Student: What is the target?

Tutor: It is the UPF0235 protein IRI77_36870 from Bryobacterales, or possibly one domain of it. The site is a set of strands flanked by a helix and a loop.

Student: The target sequence is MDLDALRNSLKTDGRLALQIRVIPKSPKTQWAGELGDGSLKVKLAAVPEKGKANEELIRFLAGEFGVRRQQVEIVAGATNPHKQVRIIA

The starting nanobody is QVQLQESGGGLVQPGGSLRLSCAASGFTVSRYAMGWFRQAPGKEREFVAASSRSGSRTNYADSVKGRFTISTDNAKNTVYLQMNSLNSGDTAVYYCAAVRLYGLPGGTARIFDYWGQGTQVTVSS

How should I read the results?

Tutor: All structures and binding effects here are computed, not measured. Numbering runs sequentially along each chain, without an antibody scheme. Each round edits the best nanobody so far, the parent sequence, and edited positions lie in CDR3 unless noted.

Student: What does L101F+Y102L do?

Tutor: Leu101 packs against the target's Ala17 and Leu18. Tyr102 touches Leu6, Leu16 and Leu18, hydrogen-bonds to Ser9, and pairs backbones with Ala17 and Gln19. Predicted affinity is lower, with no reliable pose. Losing the aromatic anchor may matter, but the edits cannot be separated.

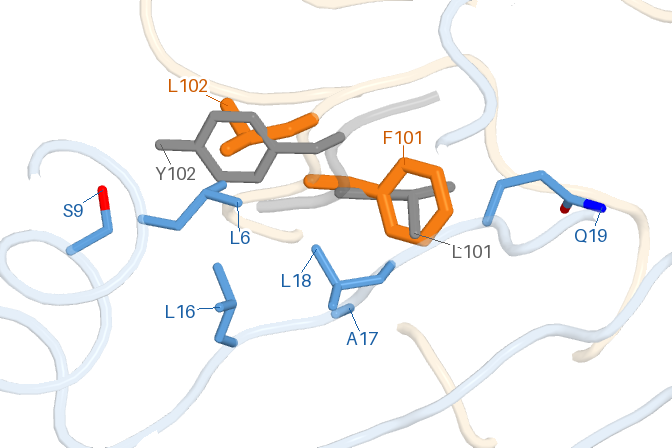
L101F+Y102L near target Leu6, Ser9 and Leu16 to Gln19, with old side chains gray, new ones orange and target residues blue. Here and below, any dashes link polar atoms that lie close in one sampled model; only those that persist from model to model count as bonds in the text.

Student: And G103R?

Tutor: Gly103 grazes the target's Gln19, Asp37 and Gly38. The edit is expected to hurt, and the binder's placement becomes uncertain. Arginine may need more room than exists.

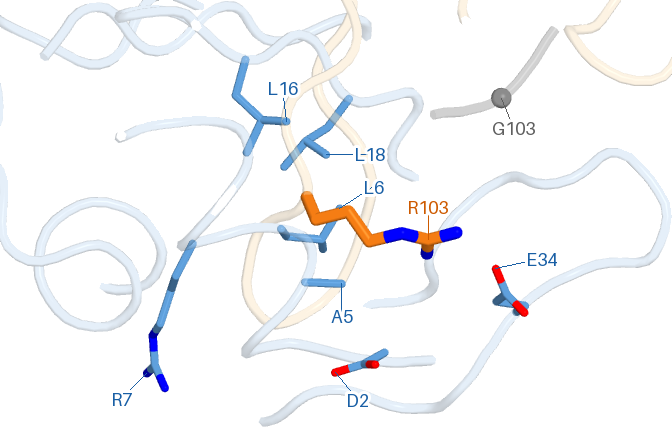
G103R overlaid on the parent pose, with target Leu6, Leu16, Leu18 and Glu34.

Student: What about L101T+D113S?

Tutor: Leu101 rests on the target's Ala17 and Leu18, while Asp113 forms a salt bridge with its Arg15. Predicted binding is essentially unchanged, so the parent stays. Ser113 hardly reaches Arg15, and Tyr102 loses some contacts. New hydrogen bonds, from Thr101 to Ala17's backbone and from Gly106's backbone to Gln84, may compensate.

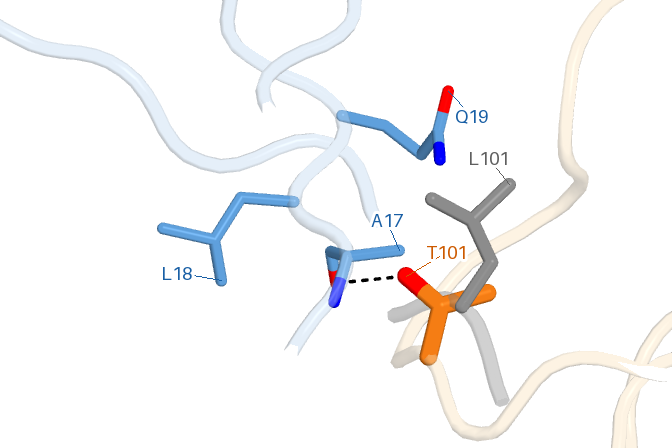
L101T beside target Ala17, Leu18 and Gln19.

Student: D113Q alone?

Tutor: Asp113 both packs and pairs charges with the target's Arg15. Predicted affinity is about the same, and the edit is not kept. Gln113 retains the packing, and the binder's Ile111 gains a backbone hydrogen bond to Arg15, so the salt bridge seems replaceable.

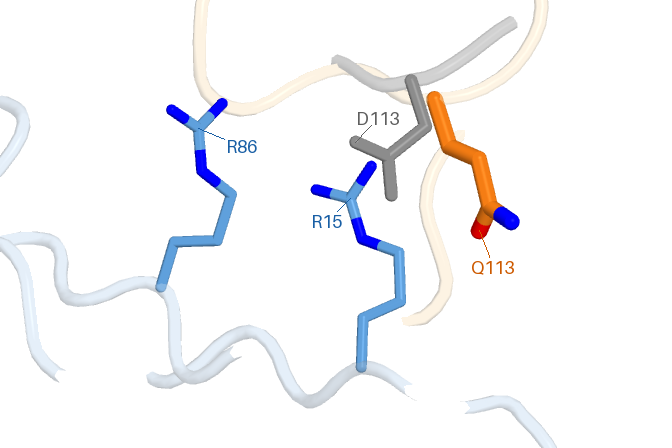
D113Q with target Arg15 and Arg86.

Student: How does G103H fare?

Tutor: It replaces the glycine skimming the target's Asp37 and Gly38. Predicted binding is reduced, without a dependable pose. A ring may crowd that loop.

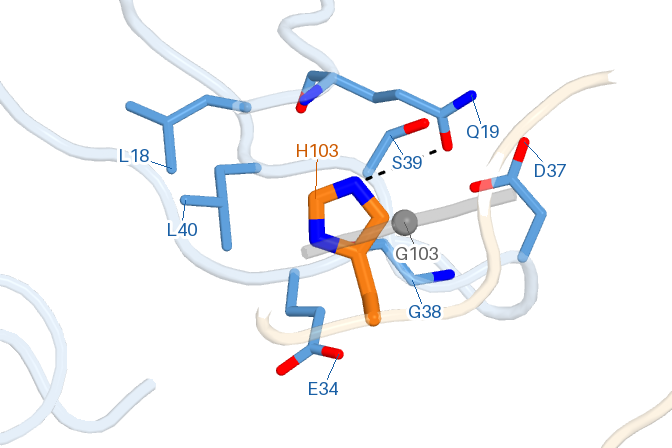
G103H near target Gln19, Glu34 and Asp37 to Leu40.

Student: G103P?

Tutor: The same lightly touching glycine becomes proline, which is predicted to destabilize the complex. No clear arrangement emerges. Proline restricts the backbone and lacks an amide hydrogen, and either could matter.

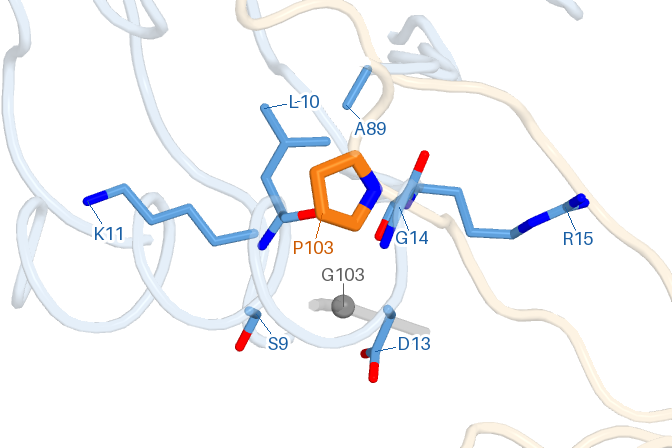
G103P overlaid on the parent pose, with target Ser9, Leu10, Asp13 and Arg15.

Student: What happens with V99L?

Tutor: Val99 only brushes the target's Ala17. Leucine is expected to reduce affinity and leaves the pose unresolved. So faint a contact does not explain this.

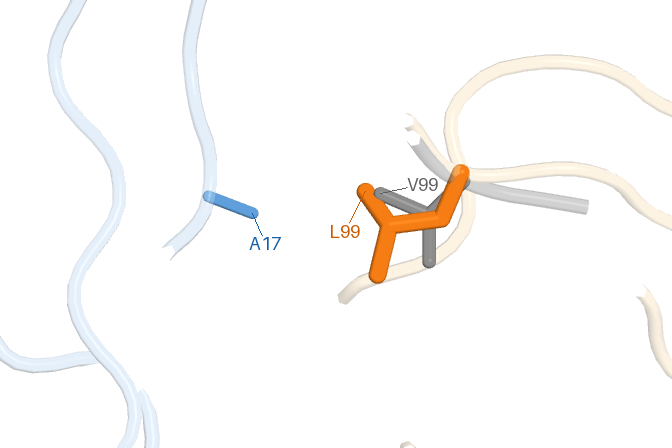
V99L beside target Ala17.

Student: And G103L?

Tutor: Gly103 sits at the edge of the target's Gln19, Asp37 and Gly38. Predicted affinity is lower, again with uncertain placement. Charged, aromatic, cyclic and aliphatic replacements all fare poorly, suggesting that glycine's smallness or flexibility matters.

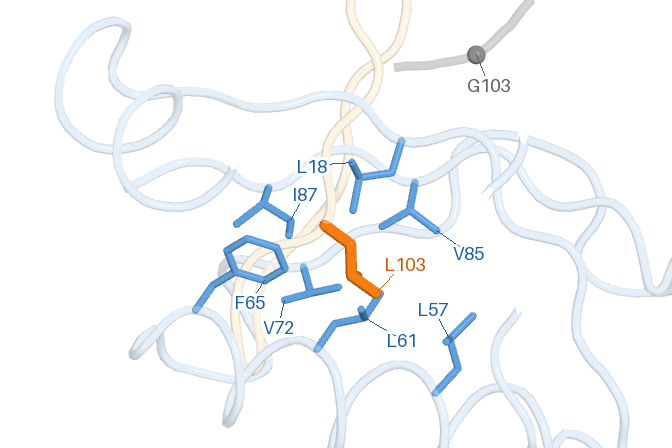
G103L overlaid on the parent pose, with target Leu18, Leu57, Leu61 and Val85.

Student: What about D113N?

Tutor: The aspartate paired with the target's Arg15 becomes its neutral amide. This is expected to hurt, and no trustworthy pose results. Charge loss alone cannot explain it, since glutamine is tolerated.

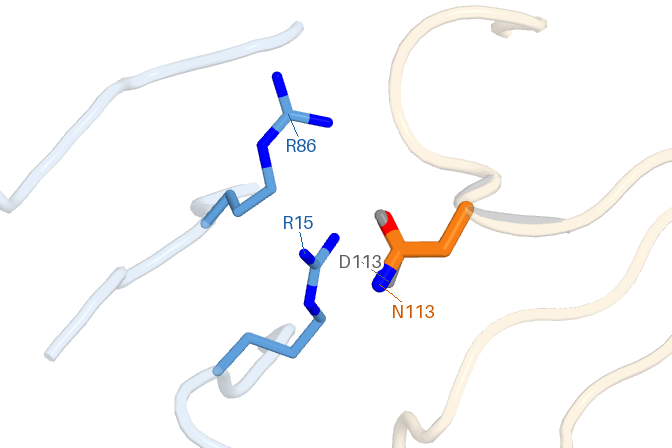
D113N overlaid on the parent pose, with target Arg15 and Arg86.

Student: D113Y?

Tutor: An aromatic ring replaces that same partner of Arg15. Predicted binding is reduced, and the docking is ambiguous. Bulk might contribute, though it would not account for asparagine.

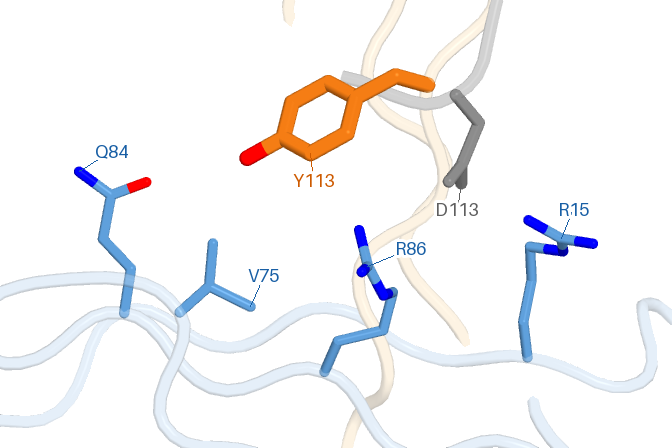
D113Y overlaid on the parent pose, with target Arg15, Val75, Gln84 and Arg86.

Student: What does G106L do?

Tutor: Gly106 makes marginal contact with the target's Gln19 and Gln84. Predicted affinity is higher, so this becomes the parent sequence. Leu106 packs against both glutamines, probably filling space over their nonpolar stems.

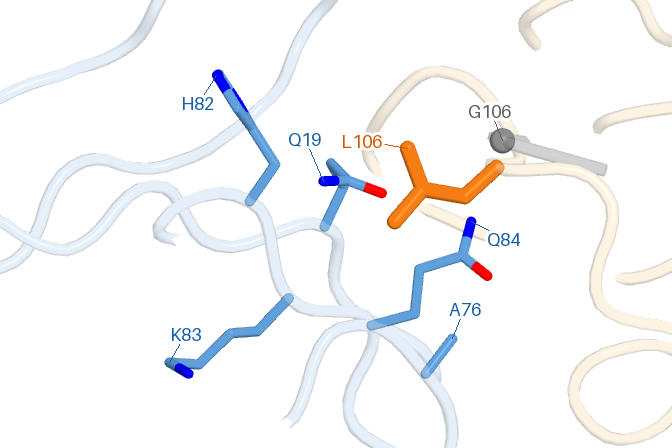
G106L among target Gln19, Ala76, His82 and Gln84.

Student: And R57S, in CDR2?

Tutor: Arg57 lies against the target's Asp37 without a salt bridge. The edit is expected to help and is carried forward. Ser57 touches the same residue, so contacts give no clear reason, though confining a long, flexible arginine may be costly.

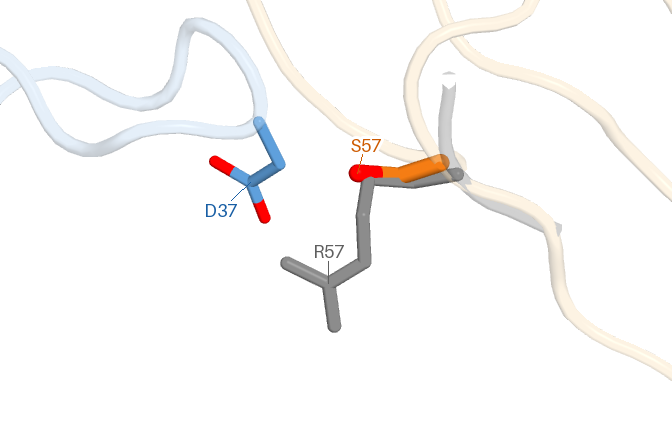
R57S beside target Asp37.

Student: How about D113R?

Tutor: Asp113 still bridges to the target's Arg15. Reversing the charge is predicted to destabilize the complex. Arg113 hydrogen-bonds to the target's Asp13 backbone but sits near Arg15, probably repelling it. Leu106 gains a backbone bond to Gln84, while Arg100 loses its bridge to Asp13 and Tyr102 its bond to Ser9.

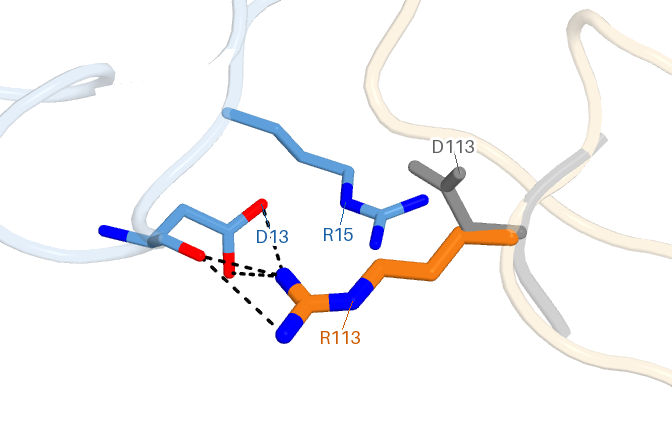
D113R with target Asp13 and Arg15.

Student: G103Y?

Tutor: Gly103 now skims the target's Ser39 as well as Gln19, Asp37 and Gly38. Predicted affinity is much lower, with no credible pose. This fits a position with little room for a side chain.

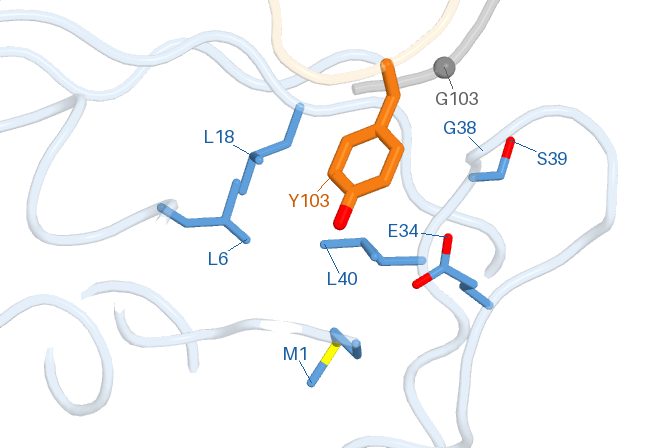
G103Y near target Leu6, Leu18, Glu34 and Gly38 to Leu40.

Student: What happens with R100N?

Tutor: Arg100 forms a salt bridge with the target's Asp13. Predicted binding is greatly improved, and the edit joins the parent sequence. Asn100 hydrogen-bonds to Ser9, Asp13 and Arg15's backbone, and pairs backbones with Ala17. The binder's Tyr32 in CDR1 also bonds to Asp13, although Tyr102 releases Ser9. A short amide that both donates and accepts hydrogen bonds apparently suits this junction of helix and strand.

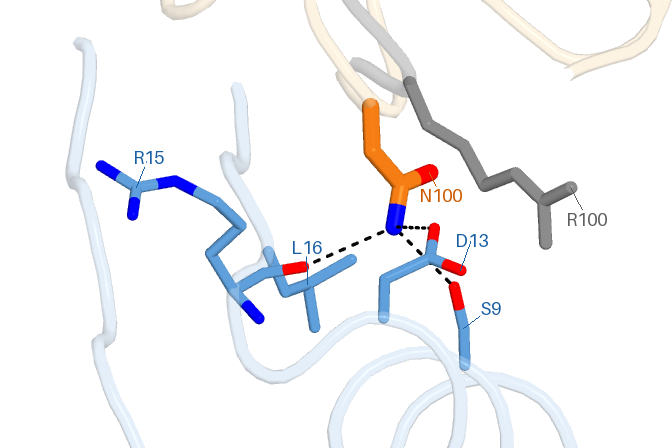
R100N among target Ser9, Asp13, Arg15 and Leu16.

Student: And S52N+L101M?

Tutor: Ser52 in CDR2 scarcely meets the target's Asp37, and Leu101 contacts Ala17 and Leu18. The pair is expected to enhance affinity, and both are kept. Asn52 hydrogen-bonds to Asp37's backbone, while Met101 lies across Ala17, Gln19 and Gln84. Gly103 and Leu106 gain backbone bonds to Gly38 and Gln84, respectively. Longer reach may help, but neither edit can be credited alone.

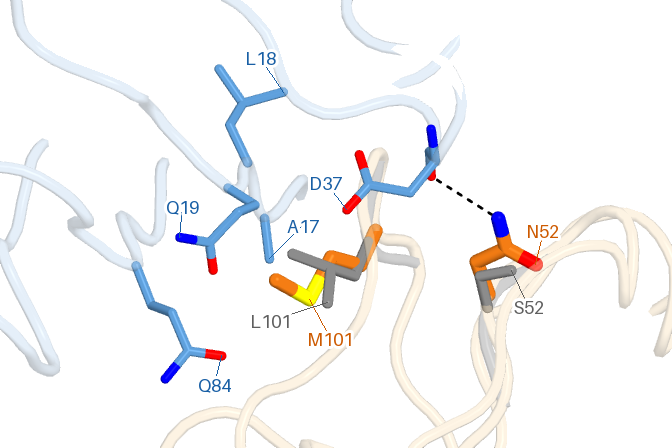
S52N+L101M with target Ala17, Leu18, Gln19, Asp37 and Gln84.

Student: What about I111R?

Tutor: Ile111 nestles against the target's Ala17, Val75 and Gln84. Arginine is expected to hurt substantially. It hydrogen-bonds to Gln84 but leaves Ala17 and Val75. Gly103 and Leu106 lose their new backbone bonds, and Leu106 no longer packs against Gln19. A charged group probably suits this nonpolar patch poorly.

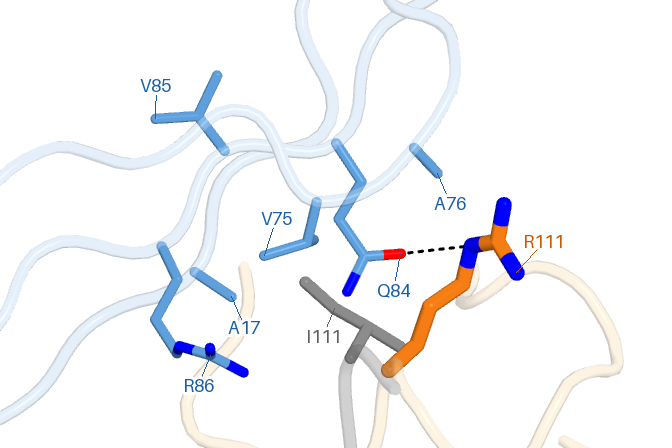
I111R near target Ala17, Val75, Gln84 and Arg86.

Student: And S57Y?

Tutor: Ser57 in CDR2 now only grazes the target's Asp37. Predicted binding is about unchanged, so serine stays. Tyr57 covers Gly36 and Asp37, but Gly103 loses its bond to Gly38, perhaps cancelling the gain.

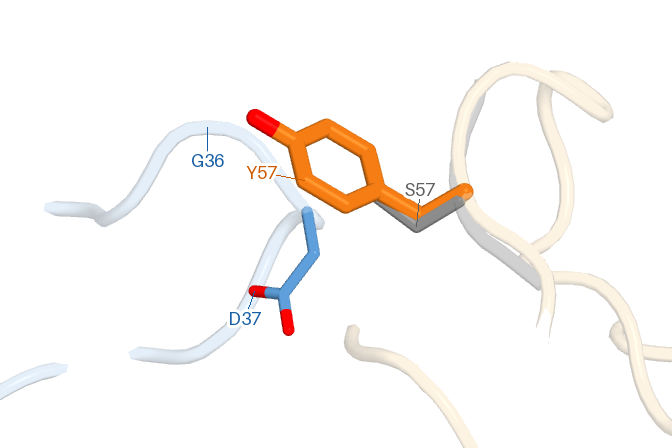
S57Y beside target Gly36 and Asp37.

Student: Which design is best overall?

Tutor: The one carrying S52N+R57S+R100N+L101M+G106L. Its modelled interface is confident, and its predicted affinity is much higher than at the start.

Its sequence is QVQLQESGGGLVQPGGSLRLSCAASGFTVSRYAMGWFRQAPGKEREFVAASNRSGSSTNYADSVKGRFTISTDNAKNTVYLQMNSLNSGDTAVYYCAAVNMYGLPLGTARIFDYWGQGTQVTVSS

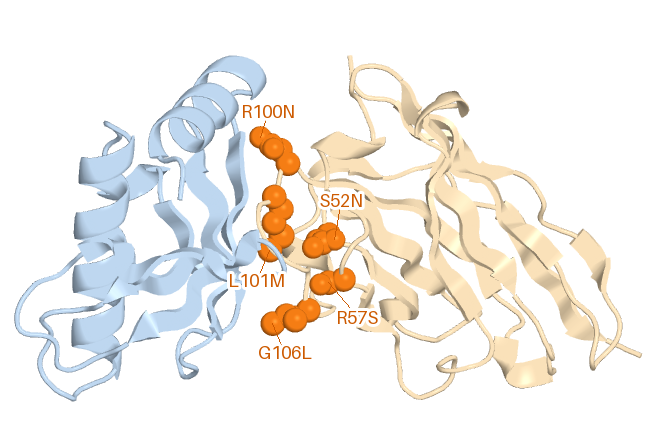
The final complex, with the target pale blue, the binder pale orange and changed side chains as orange spheres.

Student: What does this target want from a binder?

Tutor: The predictions favor a CDR3 that pairs backbones with the target's Ala17 and Gln19. A short amide at binder position 100 links to Ser9 and Asp13, while Tyr102 covers Leu6, Leu16 and Leu18. Nonpolar side chains at 101, 106 and 111 cover the strand face around Ala17, Gln19, Val75 and Gln84.

At the edges, the binder's Asn52 bonds to Asp37's backbone, and serine or tyrosine serves at 57. Arg110, never varied, pairs with the target's Glu73. Asp113 pairs with Arg15 and Arg86, though glutamine is tolerated in the starting design.

The predictions disfavor replacing Gly103, leucine at 99, L101F+Y102L, arginine at 57, 100, 111 or 113, and asparagine or tyrosine at 113.